Scientist: The target is V-type ATP synthase subunit F from Candidatus Lokiarchaeota.

Target sequence: MPDQEIYVIGYDEIVLLLGLLGIQGMVLEKSDDFMKIFKELINNPSIGMIIIALDLPSDIIDYLINFKLNNRRPFIFYLPDIFQVNIEKNNVFLNKISKTISKIIQQEVD

Starting binder: DIERIFRRLVKRMERERRVFTAKIKRSGDDGDEETRRKRRRAEKLSKIIENIILEFAQFRELEEIIERHR

Folding the sequences together gives this model.
Amino acid sequence: MPDQEIYVIGYDEIVLLLGLLGIQGMVLEKSDDFMKIFKELINNPSIGMIIIALDLPSDIIDYLINFKLNNRRPFIFYLPDIFQVNIEKNNVFLNKISKTISKIIQQEVD
Amino acid sequence: DIERIFRRLVKRMERERRVFTAKIKRSGDDGDEETRRKRRRAEKLSKIIENIILEFAQFRELEEIIERHR
């Protein structure tokens, strides 16, 4: 029951398309209000996944990576440009997460 | 359970994509602006589904690494 809902934040076309699938969301075209909205969403126990469909500045991306490393839920899905589908292209967000995890693993070995 | 949520999302997306494709095929896509808009929407939805599947698979691999070292 808890953690069953998905919420999308981002460009209007993406939010509207996912809305056709019954996914609740908020259109946000600028990153200025992202942190306020994100903090409200992570405090909502019904939300198990947040889809982020807008470009975010690097300081916010670094925050999201730190949040993900310290919290199992909600699941964060960063898709800033879904129209650049060249299958198996690495996402900048995922590449940063992978590098951060590699550093943590190396520190534990050392 | 996050995997179950994702699988439900993918199933819903695939179902809607098939409905859009069938509607476009039946109506034809003969230069009508509304028909072209519907086809572009179906193509965008298909790309969203593909990206979500790829991102989720990659993220699952990273989550397994995190869990192994906690």

Colleague: All structures and outcomes here are computed rather than measured, with each effect inferred by comparing predicted interfaces.

Scientist: What does K47E do to the binder?

Colleague: It is expected to make little difference. Lys47, in the second helix, only grazes the target's Ile82 and Val85, while glutamate rests against Val85. Reversing the charge seems tolerable beside these uncharged residues. The parent sequence, our best so far, stays the same.

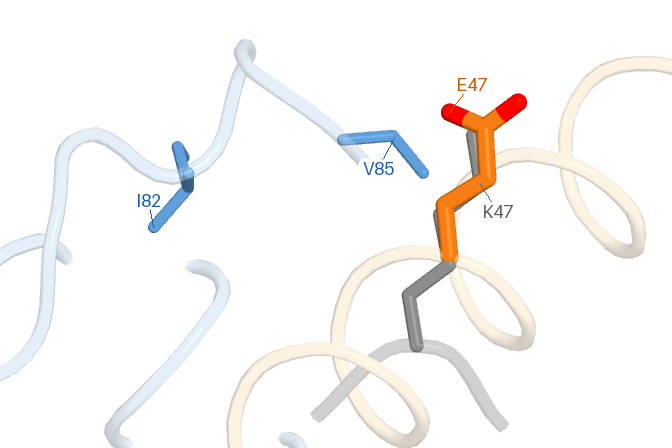
K47E near target Ile82 and Val85, with the old side chain gray, the new one orange and target residues blue. These views use one predicted model apiece and draw its polar contacts as dashes; only those that persist from model to model count as bonds in the text.

Scientist: And I5V?

Colleague: No real change is expected. In the first helix, valine reaches the target's Gln4 and Ile6 just as isoleucine does, so the extra carbon appears dispensable here.

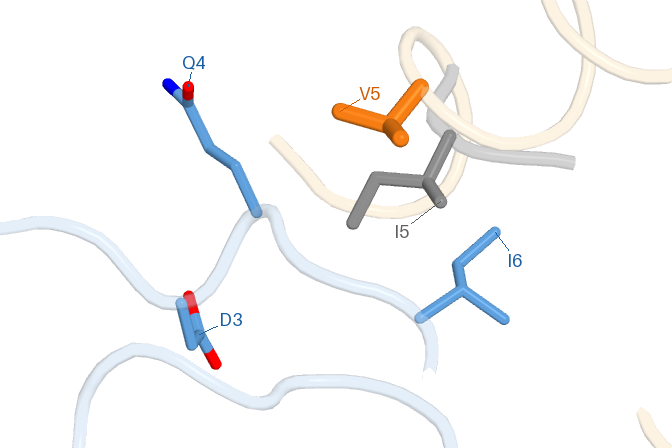
I5V with target Asp3, Gln4 and Ile6.

Scientist: How does F59Y fare?

Colleague: It is expected to bind about as well as the parent sequence. Phe59, in the second helix, lies against the target's Phe75 and Leu94. Tyrosine keeps Leu94, trades Phe75 for Phe77, Tyr78 and Phe93, and hydrogen-bonds to the Tyr78 backbone. Burying a hydroxyl costs it its bonds to water, which may offset the gain.

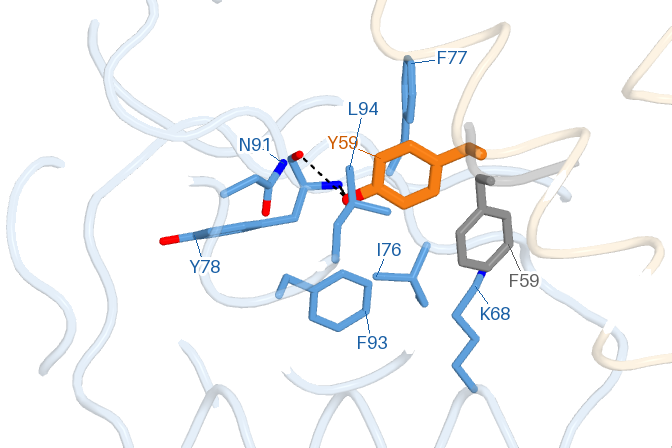
F59Y with target Phe77, Tyr78, Phe93 and Leu94.

Scientist: What about R12L?

Colleague: The expected effect is negligible. Arg12, in the first helix, touches the target's Leu21 and hydrogen-bonds to its backbone. Leucine cannot make that bond and hardly reaches Leu21, suggesting that the bond contributes little.

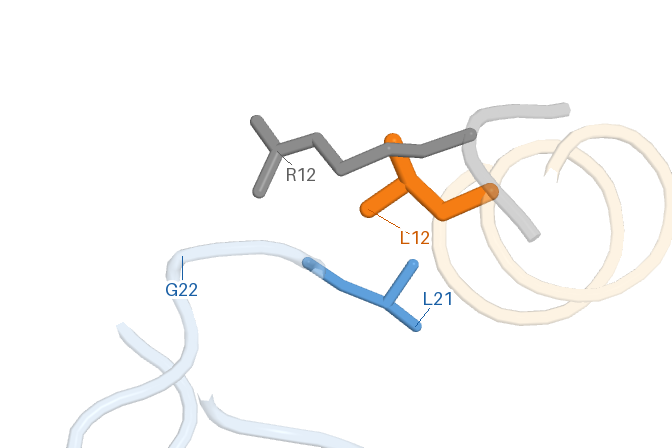
R12L with target Leu21 and Gly22.

Scientist: Suppose we combine R41Y/L54W/L62F.

Colleague: That is expected neither to help nor to hurt, though the design's placement is uncertain. In the parent sequence's second helix, Arg41 skims the target's Leu17 and Leu20, Leu54 meets Ile87, and Leu62 sits against Ile97, Ser98 and Ile101. I can't say where the new aromatic rings settle.

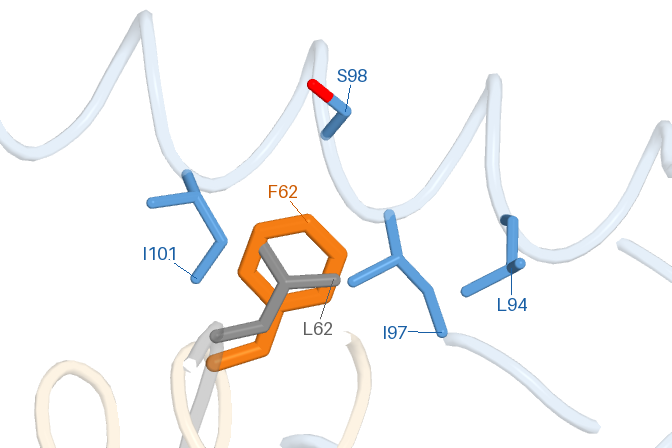
L62F with target Leu94, Ile97, Ser98 and Ile101.

Scientist: And L9W/E16M/R41L?

Colleague: Predicted binding stays about level. In the first helix, Trp9 keeps leucine's contact with the target's Ile23, adds Ile6 and Gly22, and hydrogen-bonds to the Gln4 backbone. Met16 touches Leu21 as glutamate does, and Leu41 sits more snugly than arginine against Leu17 and Leu20. Contacts made by binder Ile5, Arg12 and Leu54 slip, perhaps cancelling the gains.

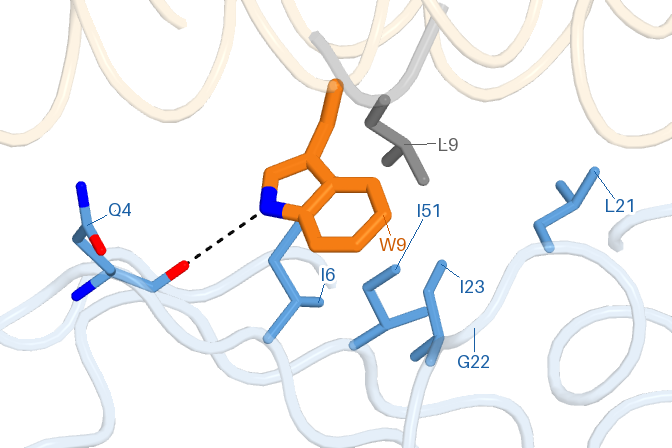
L9W with target Gln4, Ile6, Gly22 and Ile23.

Scientist: What comes of F6L/R41G/E63I?

Colleague: This design is expected to be a weaker binder, and it has no reliable placement. Phe6 in the first helix normally covers the target's Met49 and Phe77, whereas Arg41 and Glu63 only brush the target. Losing the ring could matter, as could a helix-loosening glycine, but the effects can't be separated.

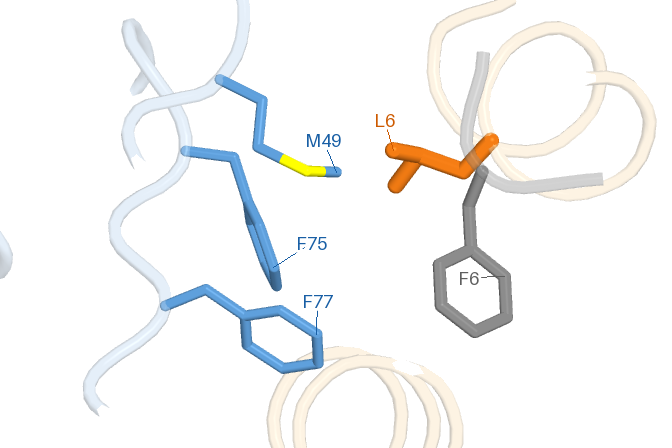
F6L, laid onto the parent sequence's pose, with target Met49, Phe75 and Phe77.

Scientist: Where does I48Y/I52N/L62N leave us?

Colleague: With an expected weaker binder, whose position on the target is unclear. All three lie on the second helix's hydrophobic face: Ile48 meets the target's Ile14, Leu17 and Ile82, Ile52 meets Phe77 and Leu79, and Leu62 meets Ile97 and Ile101. Polar asparagines and a bulky tyrosine plausibly suit that greasy surface poorly.

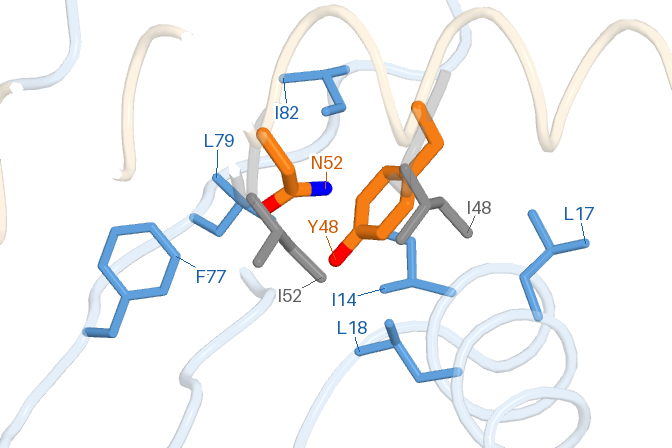
I48Y/I52N with target Ile14, Leu17, Phe77, Leu79 and Ile82.

Scientist: How about L9E/K47E/F56L?

Colleague: It is expected to hurt, and the new contacts can't be trusted. K47E is neutral alone, so suspicion falls on the others. L9E puts a charge where leucine touches the target's Ile23, and F56L removes a second-helix ring that lies against the target's Phe77.

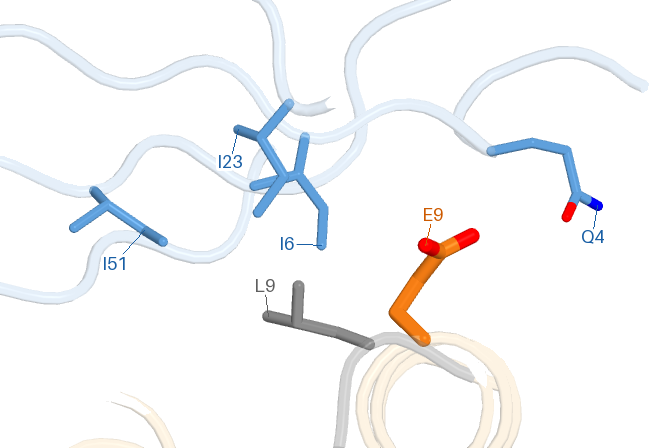
L9E with target Gln4, Ile6, Ile23 and Ile51.

Scientist: And R12L/M13L/I52V?

Colleague: Essentially no change is expected. Leu12 and Leu13 both touch the target's Leu21, as arginine and methionine do. Val52 keeps isoleucine's contact with Phe77 but loses Leu79, so a smaller hydrophobic residue appears acceptable in this combination.

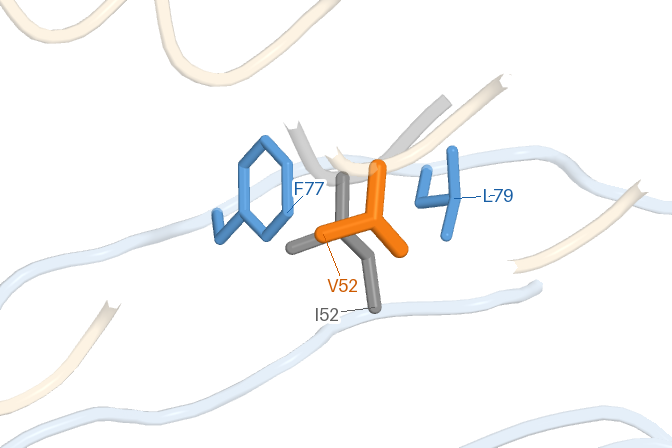
I52V with target Phe77 and Leu79.

Scientist: What happens with M13L/D32G/Q58A?

Colleague: It is expected to be a much stronger binder, and it becomes the parent sequence. Leu13 preserves the contact with the target's Leu21, and position 32, in the loop, has no lasting target contact before or after. In the second helix, Gln58 touches the target's Leu94, whereas Ala58 touches Ile97. Binder Ile48 also gains Leu79, and binder Asn51 hydrogen-bonds to Asn91. A small, helix-favoring alanine may let the helix reseat, and glycine may ease the turn, but no substitution can take the credit alone.

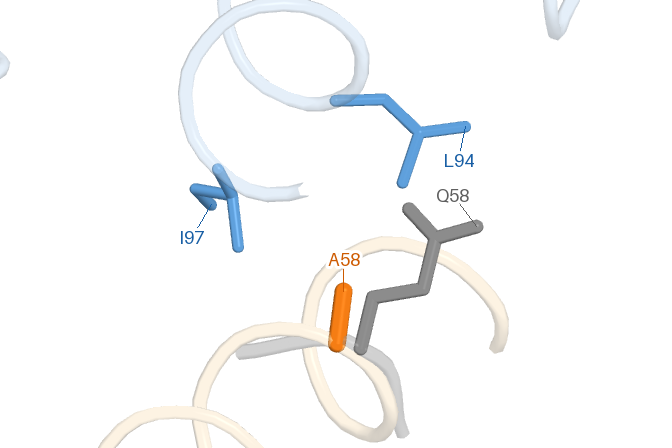
Q58A with target Leu94 and Ile97, the old binder laid onto the new pose.

Scientist: From there, what does R4M/L45F/L54R do?

Colleague: We should expect it to hurt. Met4, in the first helix, merely grazes the target's Gln4, where arginine makes no lasting contact. In the second helix, Phe45 keeps leucine's contact with the target's Leu17 and adds Leu21, but Arg54 gives up Leu54's contact with Leu94. That loss may contribute, as may binder Ile48 leaving the target's Ile14.

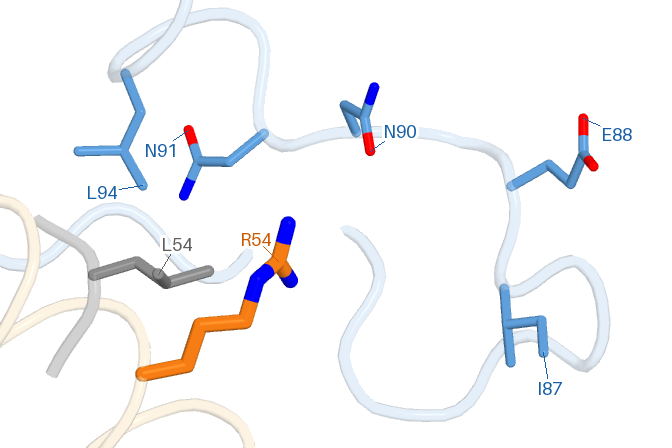
L54R with target Ile87, Glu88 and Leu94.

Scientist: What is the outlook for I5Y/I65V/H69F?

Colleague: A far weaker binder is expected. Tyr5 keeps isoleucine's partners, adds the target's Gly48 and Phe75, and hydrogen-bonds to the Asp3 backbone, but the binder shifts. Near the end of the second helix, Val65 scarcely reaches the patch Ile65 covers, the target's Ile101, Ile104 and Ile105. Phe69 touches Ile105 but loses histidine's hydrogen bond to Glu108. The losses at this end may outweigh the tyrosine's gains.

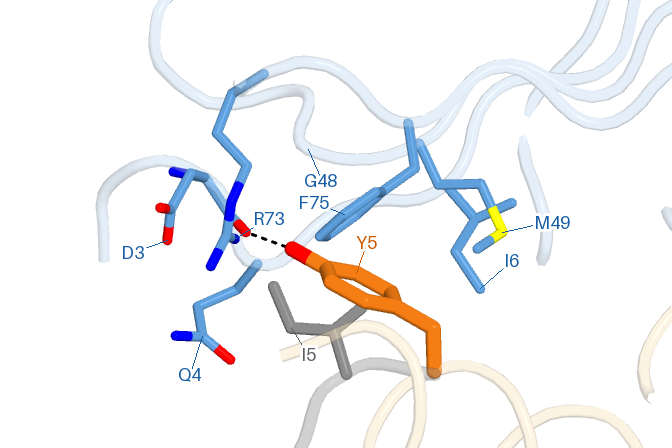
I5Y with target Asp3, Gln4, Ile6, Gly48, Met49 and Phe75.

Scientist: And R12E/E50D/E55D?

Colleague: That is expected to hurt greatly, with no dependable placement. In the parent sequence, Arg12 touches the target's Leu21 and Glu50 touches Ile87. Glu55, midway along the second helix, lies against the target's Phe77, Tyr78 and Phe93 and hydrogen-bonds to Asn91 and the Tyr78 backbone. Aspartate may be too short for that, though this design doesn't isolate it.

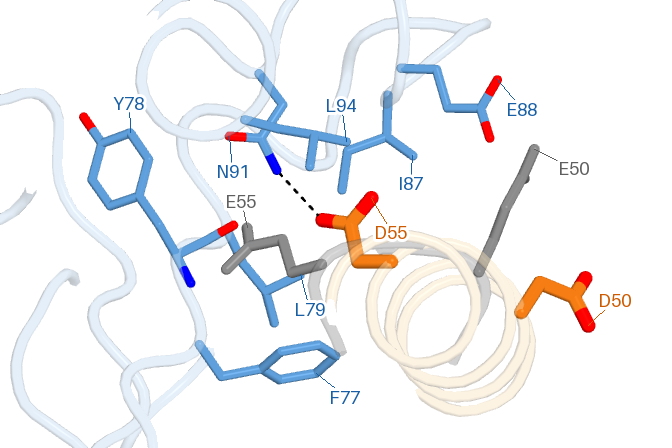
E55D/E50D with target Phe77, Tyr78, Ile87 and Asn91.

Scientist: What about R4P/F59Y/E64K?

Colleague: It is expected to be a much weaker binder. Positions 4 and 64 have no lasting target contact either way. Tyr59 leaves phenylalanine's partners, now the target's Lys68 and Phe75, for the Tyr78 backbone and nearby hydrophobic residues, and the binder shifts. F59Y is neutral in the starting design, but here it might compete with binder Glu55 for that backbone. Proline could also disturb the first helix.

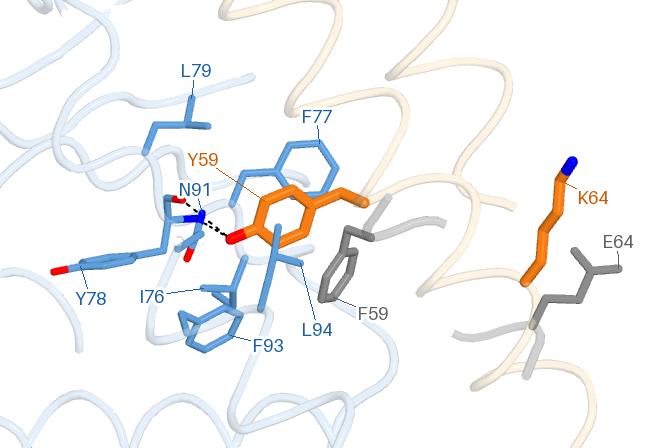
F59Y/E64K with target Phe77, Tyr78, Phe93 and Leu94, the old binder laid onto the new pose.

Scientist: How does I65L do alone?

Colleague: It is expected to hurt a great deal. Isoleucine spans the target's Ile101, Ile104 and Ile105, while leucine retains only Ile101. Farther away, binder Ile48 loses Leu79 and binder Asn51 loses its bond to Asn91. Since valine also covers this patch poorly, the site seems to need both isoleucine's branching and its length.

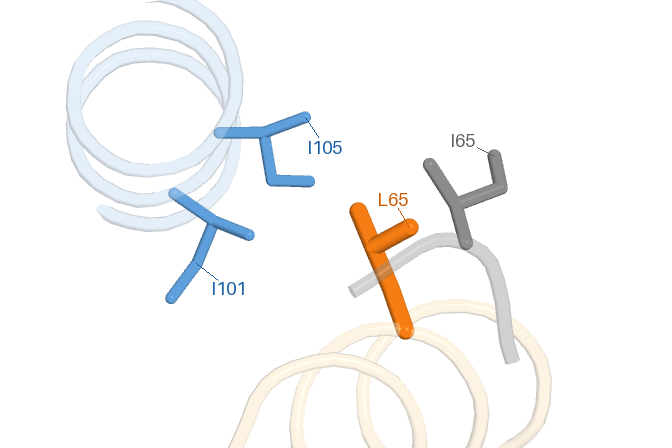
I65L with target Ile101 and Ile105, the old binder laid onto the new pose.

Scientist: And E55D by itself?

Colleague: Expect a far weaker binder. Aspartate still hydrogen-bonds to the target's Asn91, but it loses the Tyr78 backbone bond and the contacts with Phe77, Tyr78 and Phe93, and the binder shifts. The charge is unchanged, so glutamate's reach is probably what matters.

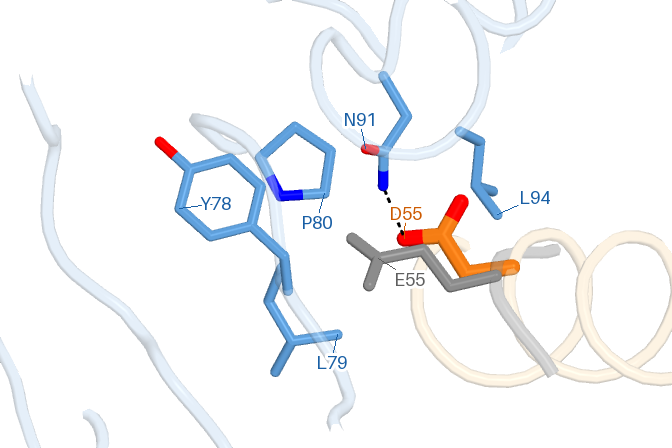
E55D with target Tyr78, Leu79 and Asn91, the old binder laid onto the new pose.

Scientist: What does N51I bring?

Colleague: It is expected to help greatly, and this design becomes the parent sequence. Asn51, in the second helix, touches the target's Leu79 and Pro80 and hydrogen-bonds to Asn91. Isoleucine gives up that bond and nestles among Leu79, Ile82 and Ile87. Covering this hydrophobic cluster is apparently worth more. Binder Arg4 also gains a salt bridge to the target's Glu5.

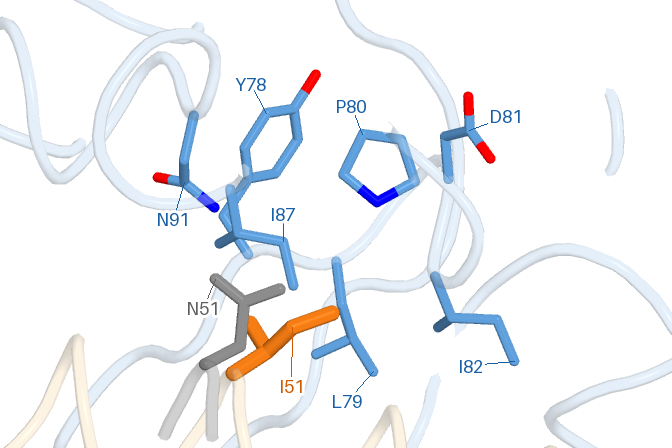
N51I with target Leu79, Pro80, Ile82, Ile87 and Asn91.

Scientist: And R4Q/E55K/L62V?

Colleague: A much weaker binder is expected. Gln4 loses the salt bridge to the target's Glu5. Lys55 touches only Leu79, giving up glutamate's bonds to Tyr78 and Asn91. Val62 keeps Ile97 and adds Leu94, but loses Leu69, Thr100 and Ile101, and the binder shifts. Given the E55D result, losing Glu55 is a likely contributor, though all three may count.

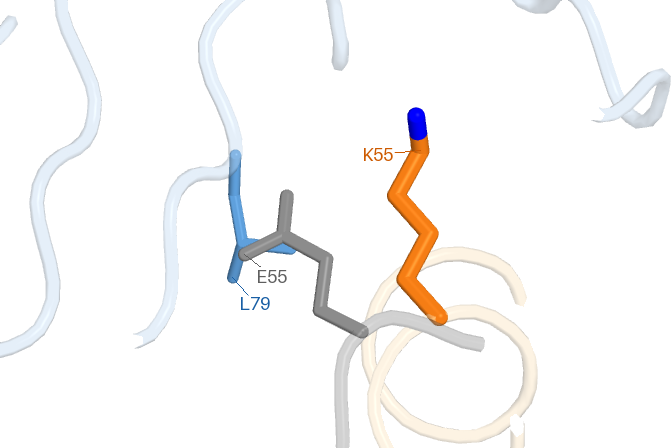
E55K with target Leu79, the old binder laid onto the new pose.

Scientist: Which design comes out best overall?

Colleague: The one carrying M13L/D32G/N51I/Q58A. It is expected to be a much stronger binder than the starting design, and its interface is predicted with confidence.

Its sequence: DIERIFRRLVKRLERERRVFTAKIKRSGDDGGEETRRKRRRAEKLSKIIEIIILEFAAFRELEEIIERHR

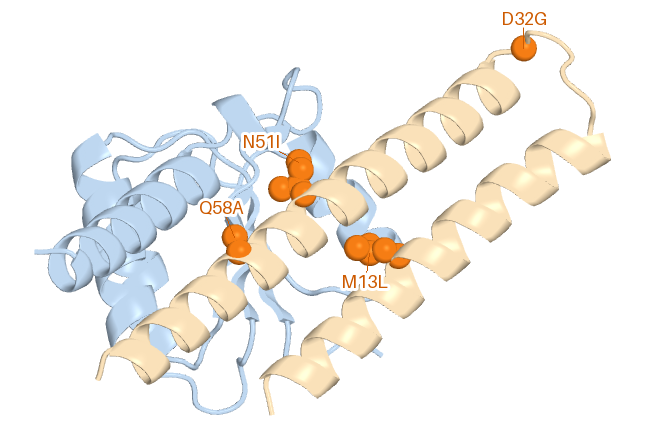
The final complex, with the target pale blue, the binder pale orange and side chains that differ from the start as orange spheres.

Scientist: So what does this target want from a binder?

Colleague: The predictions favor a long hydrophobic face on the second helix, with a well-placed polar anchor. The clearest preferences are isoleucine at binder position 51, among the target's Leu79, Ile82 and Ile87; glutamate at 55, reaching Asn91 and the Tyr78 backbone; and isoleucine at 65, against Ile101 and Ile104.

Combined substitutions give weaker evidence for aliphatic residues at binder positions 48, 52, 54 and 62, phenylalanines at 6 and 56 against the target's Phe77, and histidine at 69 near its Glu108. Ala58, Leu13 and Gly32 are favored as a set. Binder positions 12 and 47 look tolerant, at least in the starting design.

The predictions disfavor shortening Glu55, reshaping Ile65, and, less certainly, putting polar or charged residues on the hydrophobic face. Larger side chains and extra hydrogen bonds bring no dependable predicted gain, so fit to the local surface appears to matter most.